Q: What is the loop tyrosine that several binder residues gather around?

A: It belongs to the target, the RapGH repressor from Bacillales, and meets the second helix of an 83-residue minibinder. Every structure and binding outcome here comes from computation rather than experiment.

Q: The target sequence is: MKSLGEVVRQRRRNKNLTLDQLATLIDSSKSYLSKLENNHIEKPKLSMMRKIAKQLDMDYNELVMHSNYVDMEKLSFKMPSATYYEIDSILEDPQNIIMVQGEILDKGDREKLLKMIQLLFDFE

The starting binder, our first template, is: LIPLFLRLLRKVRNEENAMAVKESFERLLENADDPEEREDIKYLIELAQELIDVAERTGSQIEFARAKRRVRRKAQELLAERQ

Computed backbone of the complex, before any changes:
Amino acid sequence: MKSLGEVVRQRRRNKNLTLDQLATLIDSSKSYLSKLENNHIEKPKLSMMRKIAKQLDMDYNELVMHSNYVDMEKLSFKMPSATYYEIDSILEDPQNIIMVQGEILDKGDREKLLKMIQLLFDFE
Amino acid sequence: LIPLFLRLLRKVRNEENAMAVKESFERLLENADDPEEREDIKYLIELAQELIDVAERTGSQIEFARAKRRVRRKAQELLAERQ
């Protein structure tokens, strides 16, 4: 995952803004912004994060997710080894416990999902 | 920051993950100056703690997943109130 500094630098350059220009737009200094882009500001004030997100036309929540506030390493998940899966059989068997994003799908969720799969791939 | 909580919650599978979310929001609270945002962060920390409490009370992966669904719905309700 890209660091906060890398994301800010990339978006600033994509908008053809100099460090000086962006610093002016967010009421900051060129020196502060340079430190931020080089990851020397560990925990920038959230008010500053909002200004940066606004000026770079970014989602504030997305920008904060790249910061040192959020420990993405402790949220990583290792995928198990893959085999063959019959998705319709898995969804239809009430003995299976099916999870999406760590939440259990109930009977209604399973019916909706199967219907969407059938529609998407022209199955009956 | 409620959308951020909801995005991170998608990755939560166990107590360690829930603790990471809680600690992330504790760090955010230290540097938040907007009163409404501070109030939201405090509530979201409580929601993450609810998951930790469930994990410590039971070793059940199913009970944790059910608690996670409750927590997600509470966060979504708060998001709706702020809009």

Each candidate changes the template, meaning the best binder so far. Would swapping it for L28K+D33N+A65I improve our hit?

A: No, a large setback is predicted, with no reliable binding arrangement. Binder Leu28 normally nestles against target Leu46, Val64 and Tyr69. A charge plausibly suits that greasy patch poorly, though the other changes may contribute.

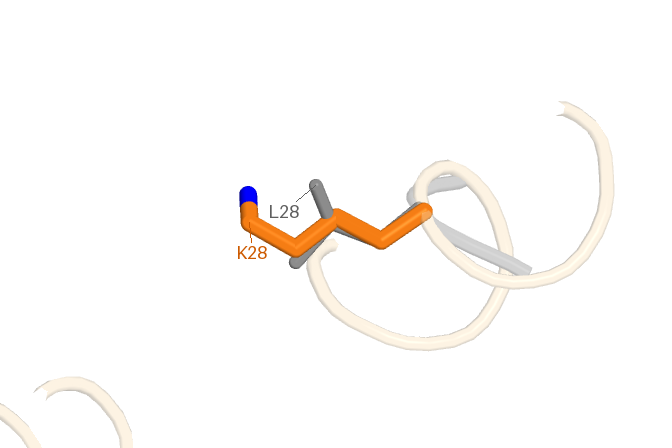
L28K is shown with the old side chain gray and the new orange; target residues, blue in other close-ups, are too distant to draw. The close-ups each come from a single predicted structure, whose polar contacts are dashed; some don't hold up in repeat predictions, and the text doesn't count them.

Q: What would you expect from L8R+R27S?

A: Expect weaker binding, with an uncertain placement. Binder Leu8 normally touches target Val70 and Leu75, while binder Arg27 hydrogen-bonds to the target's Tyr69 backbone. Charging the former or shortening the latter could explain it.

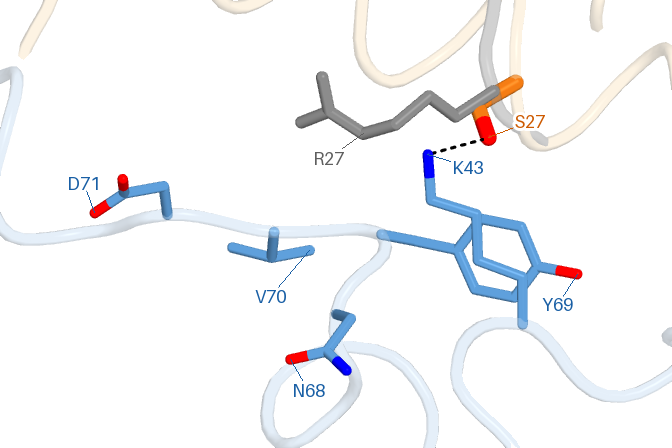
R27S is shown with target Lys43, Asn68, Tyr69, Val70 and Asp71.

Q: Should L4V+N17D count as a gain of binding?

A: No, it is predicted to be neutral. Binder Val4 keeps leucine's contacts with target Asn61, Val64 and Met65, suggesting a smaller hydrophobe suffices. Binder residue 17 moves its hydrogen bond from the backbone of target Lys74 to that of Ser76.

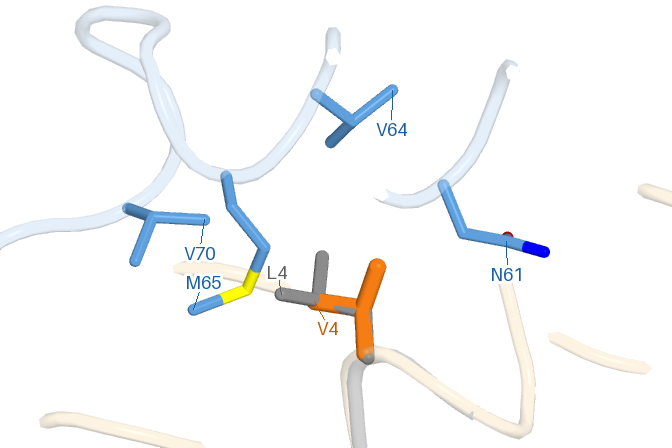
L4V is shown with target Asn61, Val64, Met65 and Val70.

Q: Does L1F+R13L make the association less stable?

A: No, modelled stability is about the same. Binder Phe1 reaches target Leu46 as well as Tyr60 and Val64, while binder Leu13 gives up arginine's contacts with target Phe77, Gln101 and Gly102. These effects may cancel, or both be small.

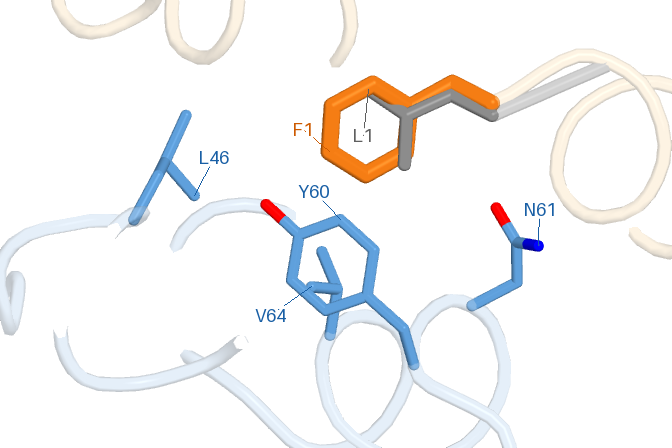
L1F is shown with target Leu46, Tyr60, Asn61 and Val64.

Q: Does L4E+L9A+E23S outperform the template?

A: No, it is predicted to underperform badly, without a dependable fit. Glutamate replaces binder Leu4 beside hydrophobic target Val64 and Met65, and serine cannot reproduce binder Glu23's salt bridge to target Lys74. Either could hurt; binder Leu9 has no lasting target contact to lose.

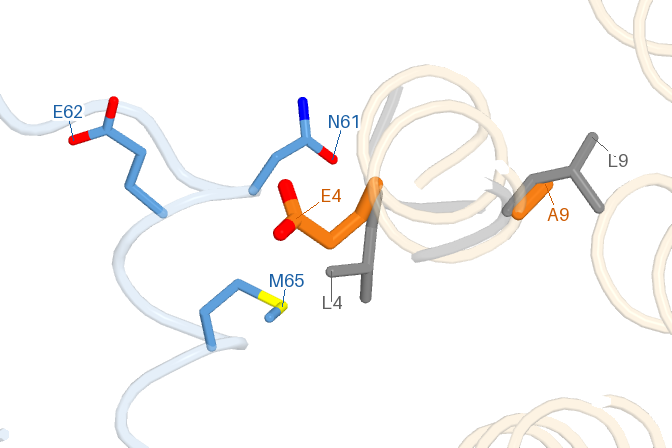
L4E+L9A is shown with target Asn61, Glu62 and Met65.

Q: Would adopting S24F+D34A improve our hit?

A: No, it is predicted to be a lateral move. Binder residue 24 trades hydrogen bonds to the target's Tyr69 and Asp71 backbone for ring contacts with target Tyr69, Val70 and Leu75. The binder shifts, gaining contacts with target Phe77 while its own Leu8 leaves target Val70 and Leu75, perhaps an even exchange.

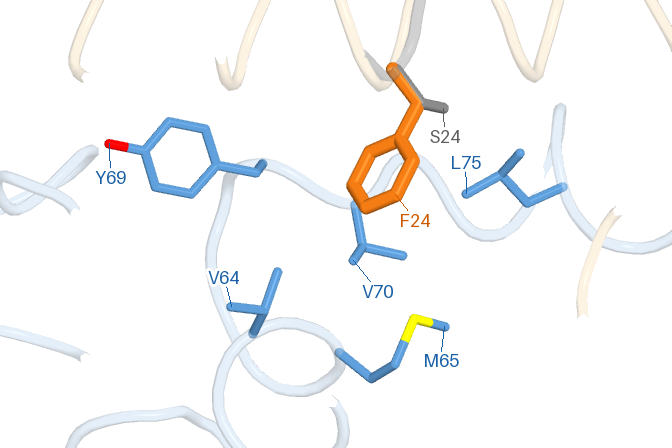
S24F is shown with target Val64, Met65, Tyr69, Val70 and Leu75.

Q: What should I expect from V21I+E30G?

A: Expect roughly unchanged binding. Either hydrophobe at binder position 21 rests on target Leu75, and binder Glu30 only grazes target Lys43, so glycine removes little contact.

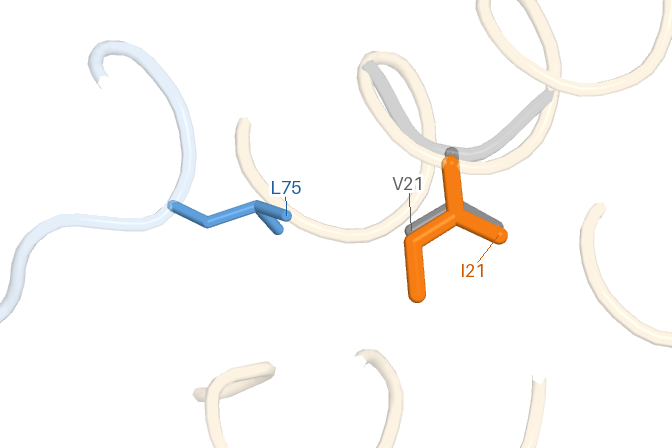
V21I is shown with target Leu75.

Q: Is R10S+I62V+K68N a gain-of-binding candidate?

A: Yes, it gains predicted binding and becomes the template. Binder residues 10 and 68 let go of target Gln101, and binder Val62 only brushes target Ile97, Met99 and Ile104, which hardly explains a gain. Elsewhere, target Lys43 gains a salt bridge with binder Glu30 and escapes the like charge of binder Arg27. That may help, but no single change can take credit.

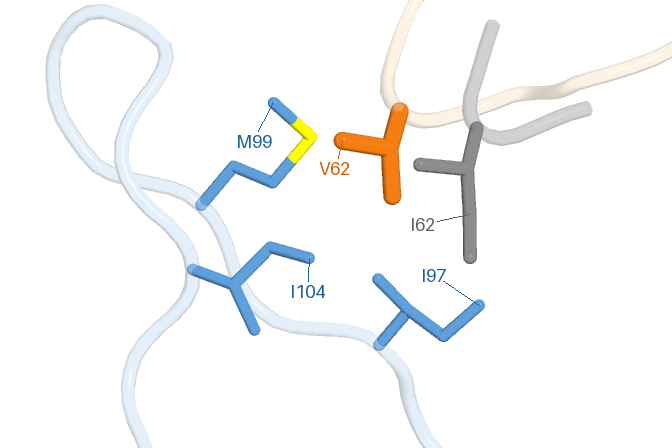
I62V is shown with target Ile97, Met99 and Ile104.

Q: Does A20G+V21I destabilize the association?

A: No, computed stability is similar. Without alanine's methyl, binder Gly20 scarcely reaches target Lys74, while binder Ile21 keeps the hydrophobic contact with target Leu75.

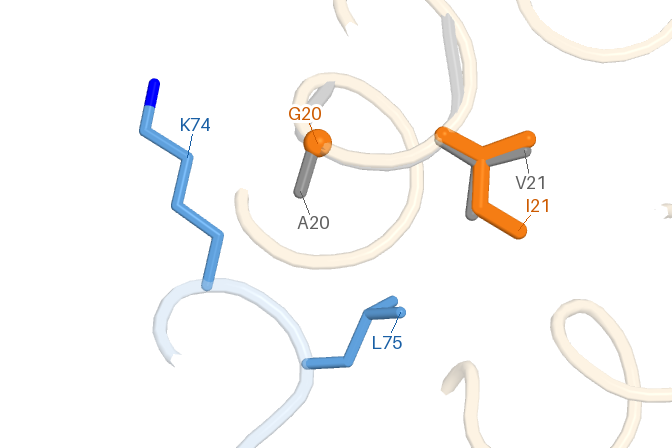
A20G+V21I is shown with target Lys74 and Leu75.

Q: Does L4S+R13Q+N31Y bind better than the template?

A: No, predicted binding is far worse, and no convincing complex emerges. Serine removes binder Leu4's hydrophobic bulk. Binder Asn31 normally hydrogen-bonds to target Tyr69 and, backbone to backbone, to target Leu46, an arrangement a large ring might disrupt. The effects cannot be separated.

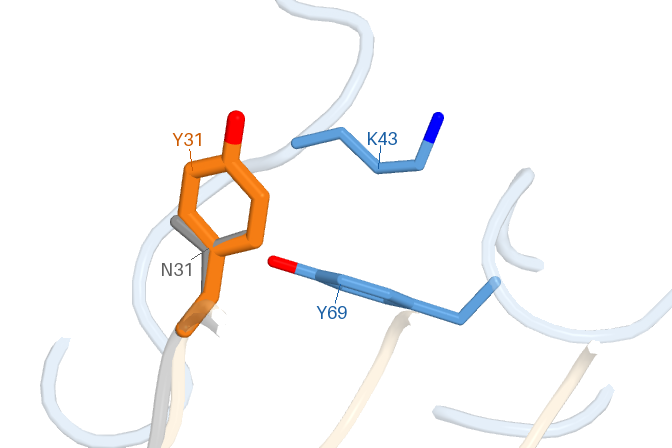
N31Y is shown with target Lys43 and Tyr69.

Q: Would switching to A20E+E23Y be an improvement?

A: No, the prediction is a sideways step. Binder residue 23 loses its salt bridge to target Lys74, but binder Glu20 forms one, albeit near the like charge of target Asp71. The relocated acid may compensate.

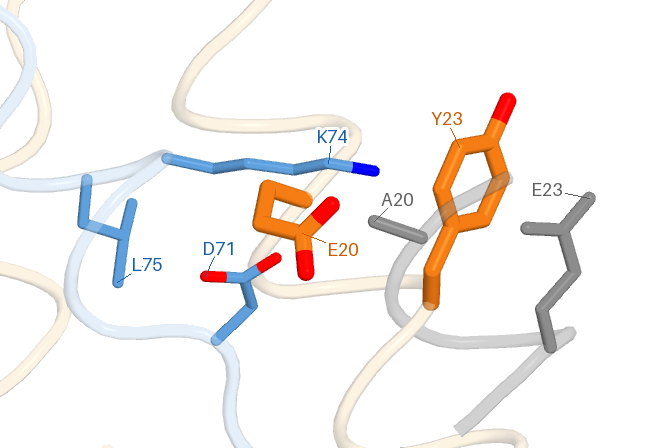
A20E+E23Y is shown with target Asp71, Lys74 and Leu75.

Q: What would you expect with L1F+R27K+D34E?

A: Expect much weaker binding. Binder Phe1 adds contact with target Leu46, binder Lys27 hydrogen-bonds to the target backbone at Asn68 instead of Tyr69, and binder Glu34 pairs with target Arg50. Binder Leu4 and Leu28 lose target Val64, but that also happens in the neutral L1F+R13L, so the contacts leave this drop unexplained.

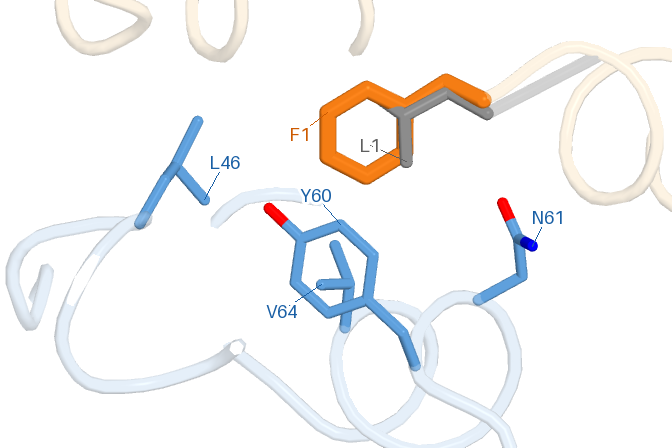
L1F is shown with target Leu46, Tyr60, Asn61 and Val64.

Q: Should L1S+R69S be considered a gain?

A: No, it loses predicted binding heavily and cannot be placed reliably. Binder Leu1 normally lies against target Tyr60 and Val64, whereas binder Arg69 merely skims target Gln101 and Gly102. Losing the hydrophobe seems the likelier cause, though it is not isolated.

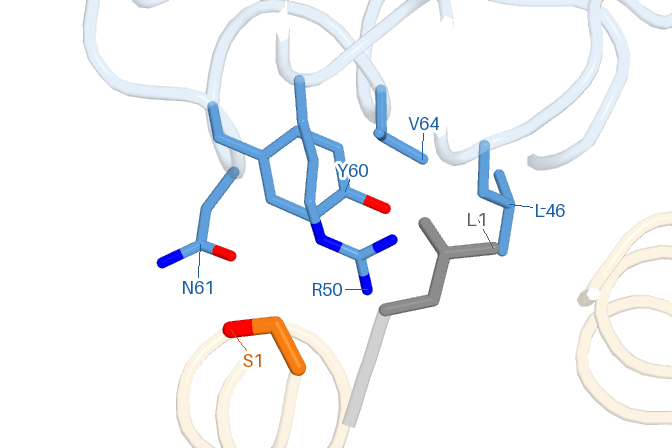
L1S is shown with target Leu46, Arg50, Tyr60, Asn61 and Val64.

Q: Does E16D+A32I make the complex less stable?

A: Yes, modelled stability falls. Binder residue 16 loses only a faint contact with target Lys74. Binder Ile32 meets target Leu46 more fully than alanine does, but the binder shifts and its Asn31 loses hydrogen bonds to target Leu46 and Tyr69. The added bulk may be displacing that region.

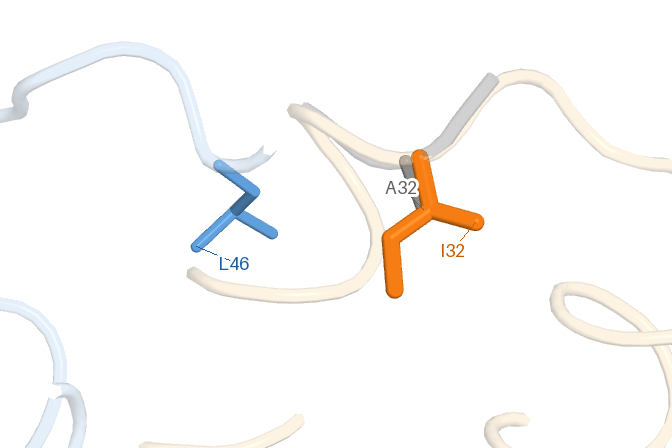
A32I is shown with target Leu46.

Q: Does K11R+R27Y outperform the template?

A: Yes, it is predicted to, and both changes carry forward. Binder Arg11 keeps lysine's contacts with target Met72 and Leu75. Binder Tyr27 gives up arginine's hydrogen bond to the target backbone and lies against target Lys43 and Tyr69. An uncharged ring plausibly suits those positive and aromatic neighbours, though either change could be responsible.

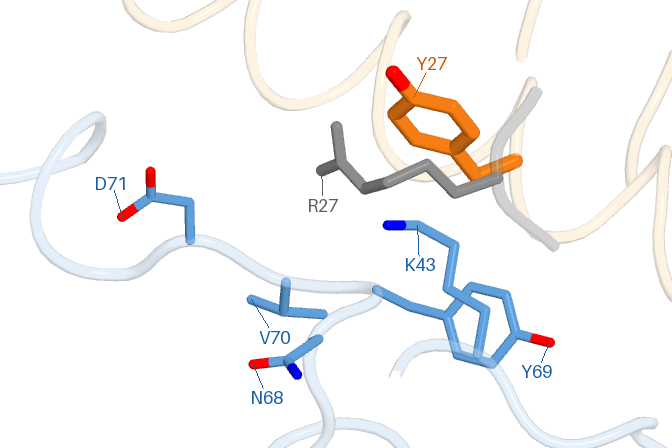
R27Y is shown with target Lys43, Asn68, Tyr69, Val70 and Asp71.

Q: Would swapping the template for R13G+A32S improve our hit?

A: Yes, it is a predicted improvement and becomes the template. Binder Gly13 retains only a trace of arginine's contact with target Phe77, and binder Ser32, like alanine, just brushes target Leu46. These contacts do not explain the gain; both changes sit in loops, so backbone preferences might matter.

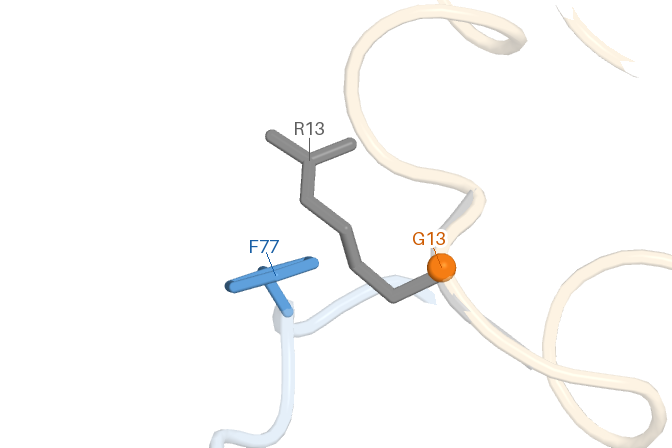
R13G is shown with target Phe77.

Q: What would you expect from R7Q+Q61R?

A: Expect about the same binding. Binder residue 7 loses its salt bridge to target Glu62 but still touches Met65, while binder Arg61 gains a hydrogen bond to target Tyr84, possibly offsetting that loss.

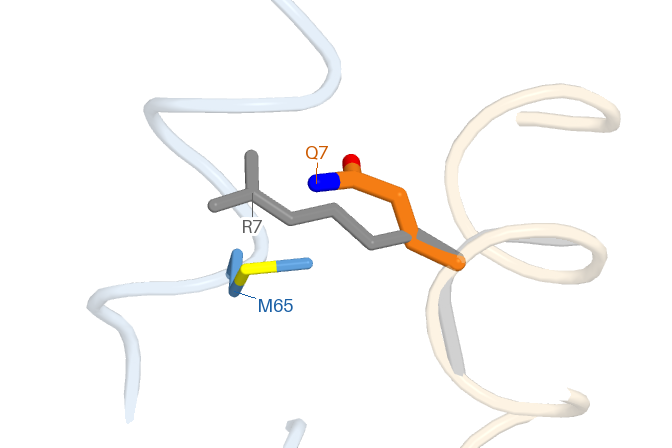
R7Q is shown with target Met65.

Q: Which design is best overall?

A: The one combining R10S+I62V+K68N, K11R+R27Y and R13G+A32S. It is predicted to bind far better than the start, with a confidently modelled interface.

Its sequence is: LIPLFLRLLSRVGNEENAMAVKESFEYLLENSDDPEEREDIKYLIELAQELIDVAERTGSQVEFARANRRVRRKAQELLAERQ

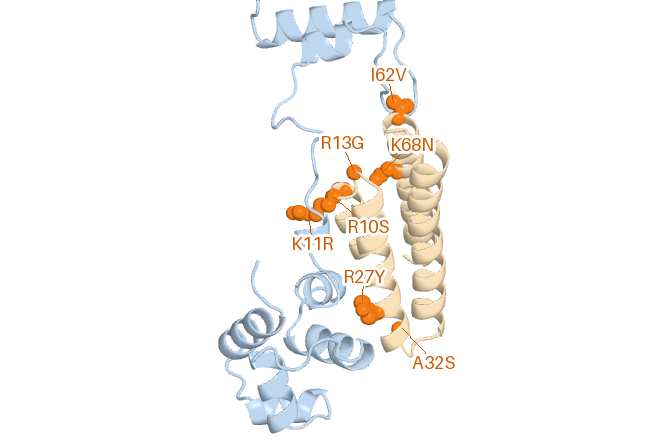
The final complex shows the target in pale blue and the binder in pale orange, with side chains that differ from the start as orange spheres.

Q: So what does this target want from a binder?

A: The predictions favor hydrophobic side chains at binder positions 1, 4, 8 and 28, covering target Leu46, Tyr60, Val64, Met65, Tyr69, Val70 and Leu75. Around target Tyr69, they favor an aromatic ring at binder position 27 and hydrogen bonding from binder Asn31. Binder acids meet the target's positive charges: Glu23, or alternatively Glu20, for target Lys74, and binder Asp33 and Glu37 for target Arg50. The best design also has small residues at binder loop positions 13 and 32.

They disfavor charged or polar replacements for those binder leucines, and possibly bulk at binder positions 31 and 32. Because every candidate combines changes, each positional preference remains an inference.